# Reading an antibody interface with a PRC-barrel protein

The target is a PRC-barrel domain-containing protein from Methanobrevibacter: MDMNDFLDMEVIDKEGQSIGKVDTVEFNEETGTINKIVIKLDKGIFSRAKETITFDQIKNIKDVVLLNIIVDMDK

The starting binder is an antibody Fv: VH: QVQLVQSGAEVKKPGASVKVSCKASGYTFDVRQHHWVRQAPGQGLEWMGWIVPVFGNTNYAQKVQGRVTMTADTSTSTAYMDLRSLRSDDTAVYYCARIAYPNALDVWGQGTTVTVSS VL: DIVMTQTPLSLSVTPGQPASISCKSSQSLLHSNGKTYLYWYLQKPGQPPQLLIYEVSNRFSGVPDRFSGSGSGTDFTLKISRVEAEDVGIYYCMQKRRRSATFGQGTKVEIK

Predicted structure:
Amino acid sequence: MDMNDFLDMEVIDKEGQSIGKVDTVEFNEETGTINKIVIKLDKGIFSRAKETITFDQIKNIKDVVLLNIIVDMDK
Amino acid sequence: QVQLVQSGAEVKKPGASVKVSCKASGYTFDVRQHHWVRQAPGQGLEWMGWIVPVFGNTNYAQKVQGRVTMTADTSTSTAYMDLRSLRSDDTAVYYCARIAYPNALDVWGQGTTVTVSS
Amino acid sequence: DIVMTQTPLSLSVTPGQPASISCKSSQSLLHSNGKTYLYWYLQKPGQPPQLLIYEVSNRFSGVPDRFSGSGSGTDFTLKISRVEAEDVGIYYCMQKRRRSATFGQGTKVEIK
């Protein structure tokens, strides 16, 4: 999987709720690894809400990014 | 091809339990909600709950809360619905269905007939 | 629980004539994300349900354009512009605004 495949990937929380898509990543230049993932939350077409996810909050990455946390999309 | 194949028909007595299986193929099973929906003879669809297989977390309809346990085996891509303390009004066809994000049920199993009679 | 109420519960339609099914929810199905979580399913005789319409008005893949959905908030409608023999079955609306789903009672459509 290259970075272009990963960016814009659907993000799913622990309850199977679609919360948004991968927006950007934060790179560790010393290790060549991704530290954090920034998610553009699906909170409406005019929303710019984002969430930062650390790798310990990710269960796995396959055809979606599956989180091991629940994201409160209802507030 | 994406499909859900369920276990065969069951005949049970009141007070027994039944466990229905739902085997998935053609997609990534473990990350999707899998729902169970039942339909009594001549009646409408009744939602029972869902499971996220990789975590085993569930959400049950209030009417069956306390009598149902939904589980999943990610190594076999199989979801299970266990209904205990059966009553005659649990006689129904039991369907499994997978979620298409965000909230649609796009693929359904063929259904499993469970008959509860004395 | 969000209660879903369908009307009518039964329709008998001459082939080629339109049909209209109403679905009302006890609470708004509009989510804070701007989406409305209302779905329509058809259960043909002897078959499991199949998805017709998602998010109020979007036809699922392979669904003919004679099917259309509309509505907002708590009031929703499924229309069949010209009923065909293959459209016979029971139509269900469903909501899943949050964690739980609820189906309407169903509307049986028959050919007269």

Binder residues are marked HC (heavy chain) or LC (light chain), numbered sequentially along each chain. All structures and binding effects here are computed predictions, not laboratory measurements.

The site combines strands with charged loops. HC CDR1 lies over target Lys62, Val64 and Leu66, while HC CDR2 meets target Lys14, Glu15, Lys59 and Leu66. LC CDR1 reaches target Asp42 to Gly44, Met73 and Asp74, and arginines in LC CDR3 pair with target Glu15 and Asp74.

## The heavy chain around target Leu66

Trial 1. With HC Val31Asp and HC Asn57Ile, is binding tightened or loosened?

Prediction: Tightened, by the look of it, and this becomes the current lead. HC Asp31 rests against target Val64 and Leu66, as valine does. HC Ile57 trades a hydrogen bond to the backbone of target Lys14 for packing against that residue. The contacts do not reveal which swap helps.

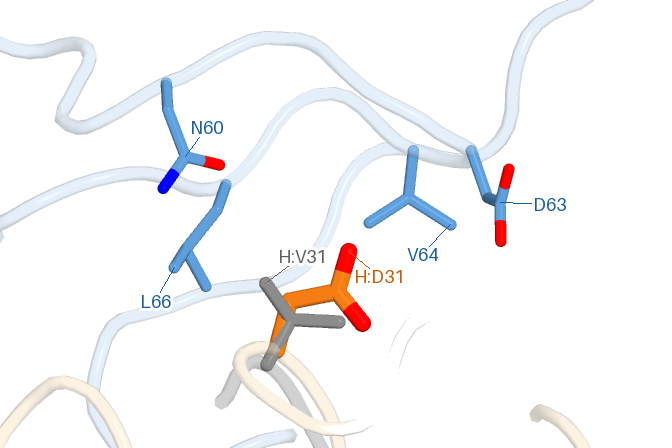
HC Val31Asp, with the old side chain gray, the new one orange, and target Asn60, Asp63, Val64 and Leu66 blue. Dashes in these pictures mark polar contacts in a single prediction; only those that persist from model to model count as bonds in the text.

Trial 2. What happens to binding if we go with HC Asp31Trp and HC Val54Tyr?

Prediction: It gets far weaker, so the current lead stays. Beforehand, HC Asp31 sits against target Val64 and Leu66, and HC Val54 grazes target Lys59 and Leu66. The variant cannot be placed reliably. Two bulky rings may crowd this patch.

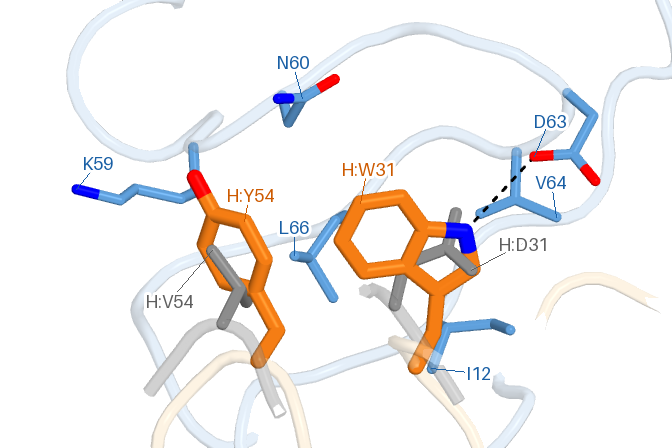
HC Asp31Trp and HC Val54Tyr, with target Ile12, Lys59, Val64 and Leu66.

Trial 3. HC Phe55Leu with LC Asn33Ser: good idea or bad idea for binding?

Prediction: Bad idea; binding drops sharply, and neither swap is kept. HC Phe55 covers target Lys14, Lys59, Leu66 and Asn68, while LC Asn33 lies against target Asp42 and Lys43. No dependable binding arrangement emerges afterward, perhaps because smaller side chains fill these sites less well.

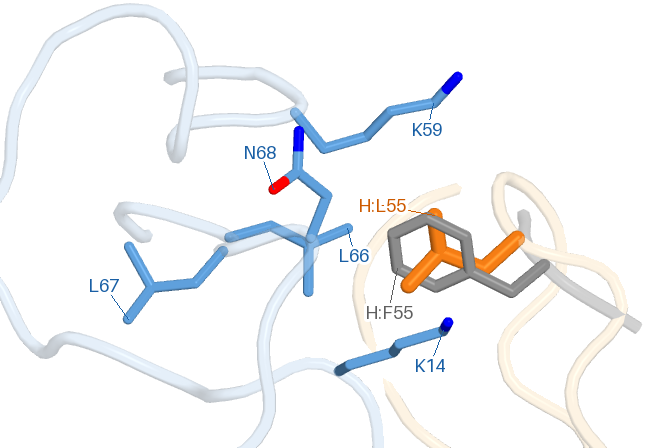
HC Phe55Leu among target Lys14, Lys59, Leu66 and Asn68.

## The target's charged loops

Trial 4. Does LC Ser32Val tighten or loosen binding?

Prediction: Seemingly neither, so serine stays. LC Ser32 hydrogen-bonds to target Asp74 and the backbone of target Met73, whereas valine only brushes them. LC His31 also loses its bond to target Asp74. These bonds may add little, as often happens when water competes for the same groups.

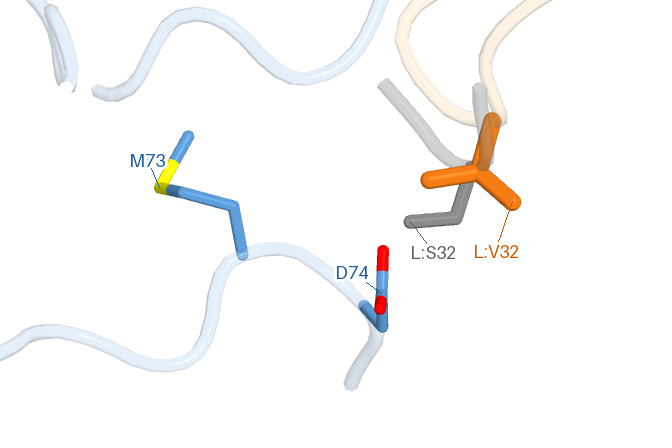
LC Ser32Val beside target Met73 and Asp74.

Trial 5. What happens to binding with HC Tyr27Thr?

Prediction: It is roughly unchanged, and the swap is set aside. HC Tyr27 only skims target Asp63, and threonine makes no lasting contact. Although contacts shift elsewhere, this position appears peripheral.

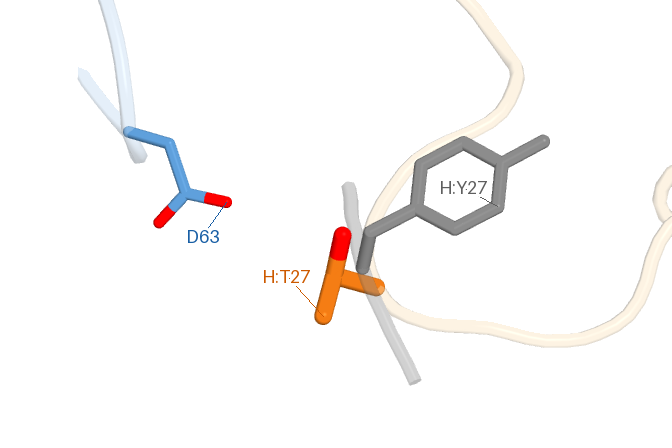
HC Tyr27Thr with target Asp63.

Trial 6. Is HC Ile57Asp with LC Arg98Gln a good or bad idea for binding?

Prediction: Bad idea; binding falls steeply, and the current lead stands. HC Ile57 lies against target Lys14, and LC Arg98 forms a salt bridge with target Asp74. The variant's placement is uncertain, but adding an acid and removing a positive charge plausibly suits these acid-bearing loops poorly.

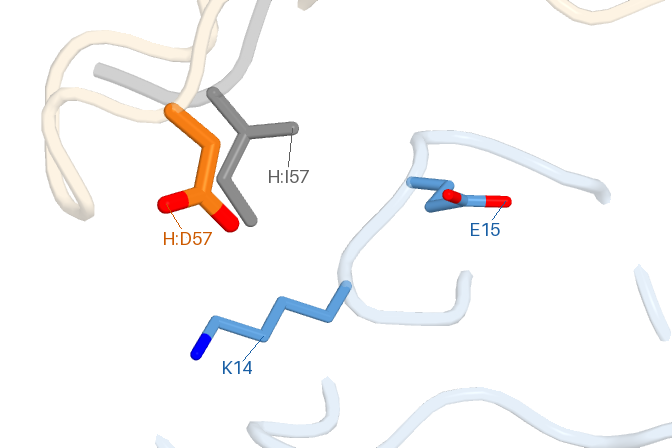
HC Ile57Asp near target Lys14 and Glu15.

Trial 7. With LC Asn33Asp, is binding tightened or loosened?

Prediction: Neither, it seems, so asparagine remains. LC Asp33 brings a negative charge close to target Asp42 but preserves the backbone-to-backbone hydrogen bond with target Gly44. That bond needs no side-chain atoms, which may help explain the tolerance.

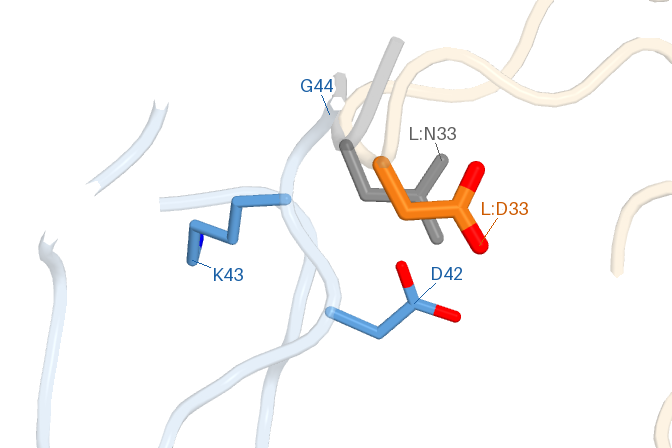
LC Asn33Asp beside target Asp42, Lys43 and Gly44.

Trial 8. What happens to binding if we choose HC Asp31Val and HC Ile57Lys?

Prediction: It weakens greatly, and both swaps are dropped. The old residues touch target Val64, Leu66 and Lys14; the new ones cannot be located with confidence. Since HC Val31 is accommodated in the starting design, suspicion falls on HC Lys57, which target Lys14 may repel.

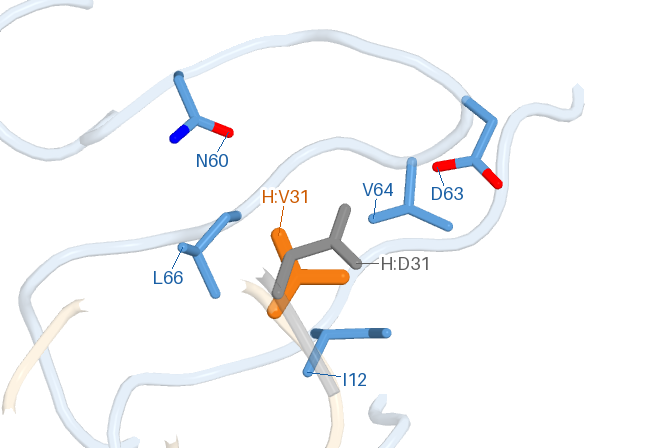
HC Asp31Val with target Ile12, Asn60, Asp63, Val64 and Leu66.

## Target Lys59 to Asn68, and the Glu15 loop

Trial 9. HC Asp30Glu with HC Phe55Tyr: good idea or bad idea?

Prediction: Good idea; affinity rises, and both swaps enter the current lead. HC Glu30 keeps the salt bridge to target Lys62. HC Tyr55 retains the ring's packing and adds hydrogen bonds to the backbone of target Leu67 and Asn68. Nearby, HC Asp31 gains a bond to target Asn60, and HC Arg32 pairs with target Asp63. Either swap could be responsible.

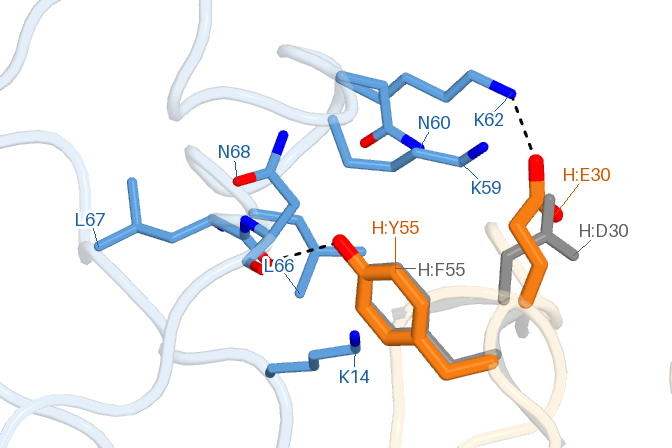
HC Phe55Tyr and HC Asp30Glu, with target Lys14, Lys59, Lys62, Leu67 and Asn68.

Trial 10. Does HC Tyr55Val tighten or loosen binding?

Prediction: It loosens it greatly, so tyrosine stays. The ring spans target Lys14, Lys59, Leu66 and Asn68, and with valine no trustworthy complex emerges. A short, branched side chain probably cannot cover the leucine and the hydrocarbon stems of the lysines.

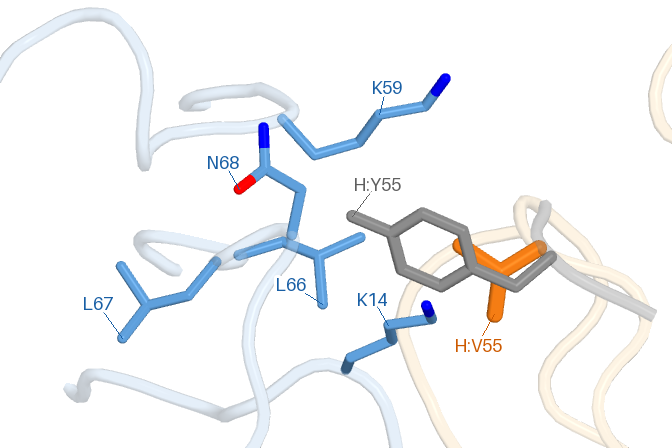
HC Tyr55Val among target Lys14, Lys59, Leu66 and Asn68.

Trial 11. What happens to binding with LC Arg99Ala?

Prediction: It gets much weaker, and arginine is retained. LC Arg99 forms a salt bridge with target Glu15, while alanine finds no steady partner. Contacts from HC Arg32 and HC Tyr101 also disappear, suggesting that this charge pair helps seat the whole antibody.

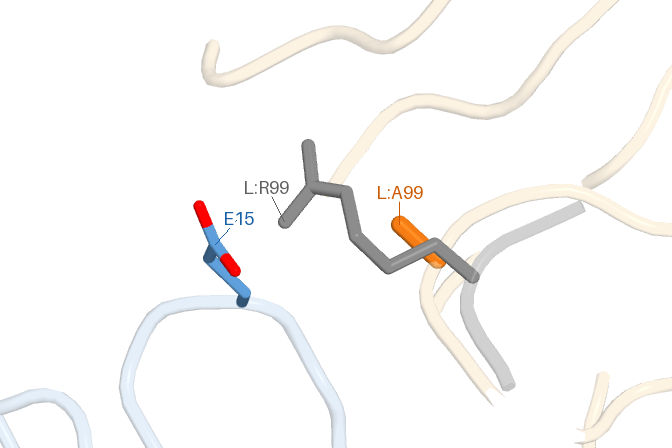
LC Arg99Ala with target Glu15.

Trial 12. Is HC Asp31Pro with HC Tyr55Phe a good or bad idea?

Prediction: Bad idea; binding drops, leaving the current lead in place. HC Pro31 touches target Ile12, Val64 and Leu66 but lacks aspartate's hydrogen bond to target Asn60. HC Phe55 keeps the ring contacts without the bonds to the target backbone. This trial alone cannot separate the two effects.

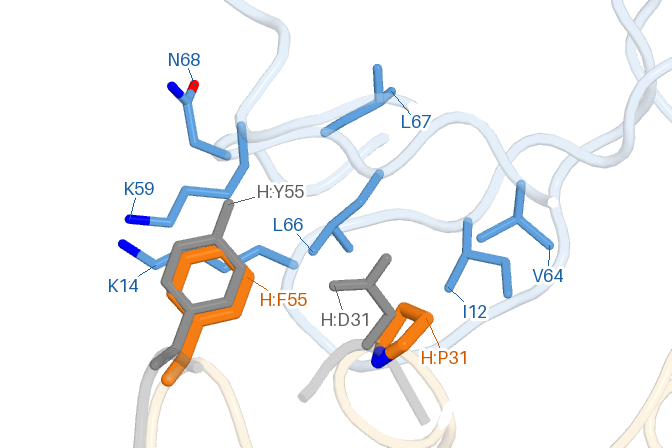
HC Tyr55Phe and HC Asp31Pro, with target Ile12, Val64, Leu66, Leu67 and Asn68.

## LC CDR1 and the heavy-chain loops

Trial 13. With HC Ile57Asn and LC Asn33His, is binding tightened or loosened?

Prediction: Tightened, apparently, and both swaps carry forward. HC Asn57 restores the hydrogen bond to the backbone of target Lys14. LC His33 lies against target Lys43, here without asparagine's contacts to target Asp42 and Gly44. Elsewhere, HC Thr28 bonds to target Asp63 and HC Arg32 switches to target Glu10, so the gain may reflect a broader resettling.

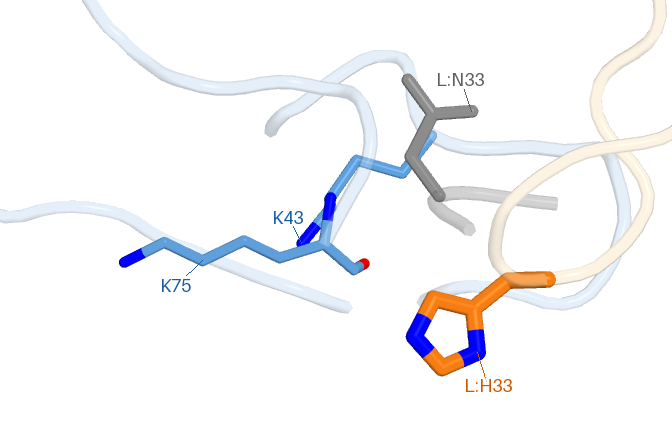
LC Asn33His with target Lys43 and Lys75, the old binder overlaid on the new pose.

Trial 14. What happens to binding if we go with HC Tyr55Phe alone?

Prediction: It improves, and phenylalanine joins the current lead. The ring keeps its packing partners and gives up a bond to the backbone of target Leu67, while LC His33 gains one to target Asp74. The hydroxyl looks dispensable here. That points toward HC Pro31 as the liability in trial 12, although the backgrounds differ.

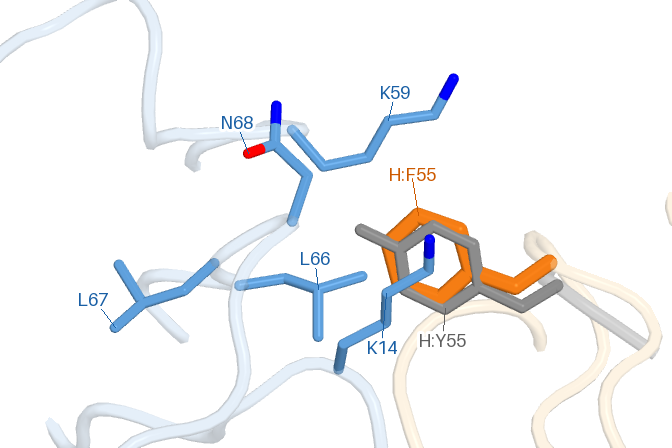
HC Tyr55Phe among target Lys14, Lys59, Leu66, Leu67 and Asn68.

Trial 15. LC His31Gln: good idea or bad idea for binding?

Prediction: Good idea; affinity rises, and the swap is kept. Both side chains make only glancing contact with target Asp74. LC Arg99 gains packing against target Glu15, but the local contacts do not explain the improvement.

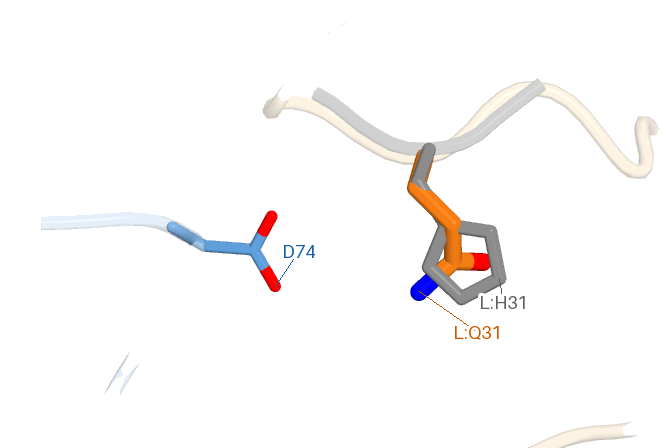
LC His31Gln beside target Asp74.

Trial 16. Do HC Asp31Tyr and LC His33Gln tighten or loosen binding?

Prediction: They loosen it greatly, and neither is kept. HC Tyr31 preserves the bond to target Asn60 and adds packing against target Lys62. In the current lead, LC His33 touches target Lys43 and Met73 and bonds to target Gly44 and Asp74. Glutamine keeps only target Lys43 and adds a bond to target Ser47. Losing that network may be costly, though tyrosine's bulk could also contribute.

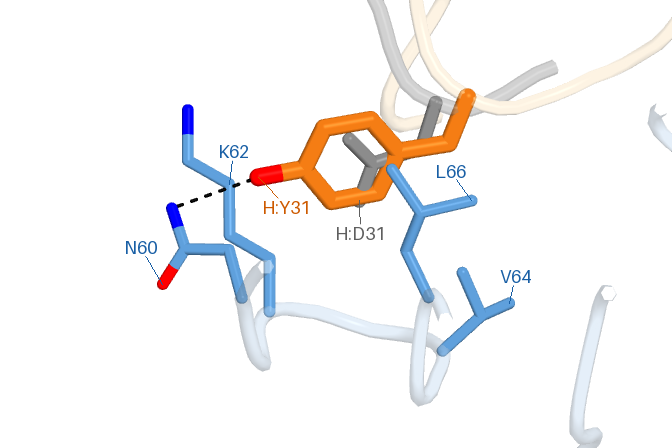
HC Asp31Tyr with target Asn60, Lys62, Val64 and Leu66.

## The whole interface

The best design is that of trial 15, predicted to bind far better than the start. It differs by HC Asp30Glu, HC Val31Asp, LC His31Gln and LC Asn33His.

Its sequence is: VH: QVQLVQSGAEVKKPGASVKVSCKASGYTFEDRQHHWVRQAPGQGLEWMGWIVPVFGNTNYAQKVQGRVTMTADTSTSTAYMDLRSLRSDDTAVYYCARIAYPNALDVWGQGTTVTVSS VL: DIVMTQTPLSLSVTPGQPASISCKSSQSLLQSHGKTYLYWYLQKPGQPPQLLIYEVSNRFSGVPDRFSGSGSGTDFTLKISRVEAEDVGIYYCMQKRRRSATFGQGTKVEIK

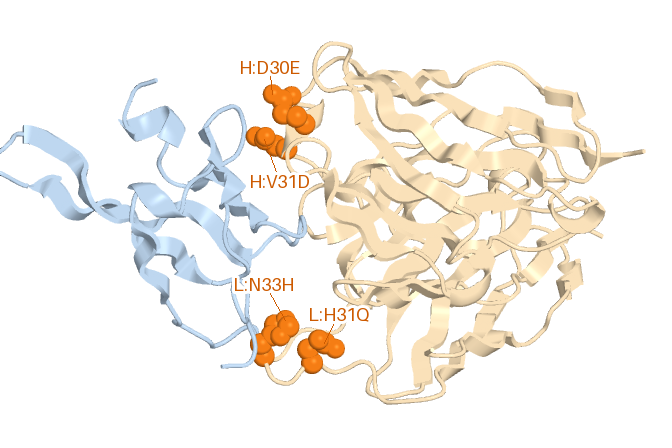
The final complex, with the target pale blue, the binder pale orange and side chains that differ from the start as orange spheres.

What does this target want from a binder? The predictions most clearly favor an aromatic ring at HC 55, over target Lys14, Lys59, Leu66 and Asn68, and arginine at LC 99, paired with target Glu15. Single swaps also favor phenylalanine over tyrosine at HC 55 and glutamine over histidine at LC 31.

With less certainty, because the swaps come in pairs, they favor HC Glu30 facing target Lys62, HC Asp31 bonding to target Asn60, a neutral residue at HC 57, LC His33 between target Lys43 and Asp74, and LC Arg98 near the target's acidic groups. HC 27 and LC 32 tolerate the swaps tried.

The predictions argue against shrinking HC 55 or removing the charge at LC 99 and, more tentatively, against a charge at HC 57, losing LC Arg98, or placing proline or a large aromatic ring at HC 31.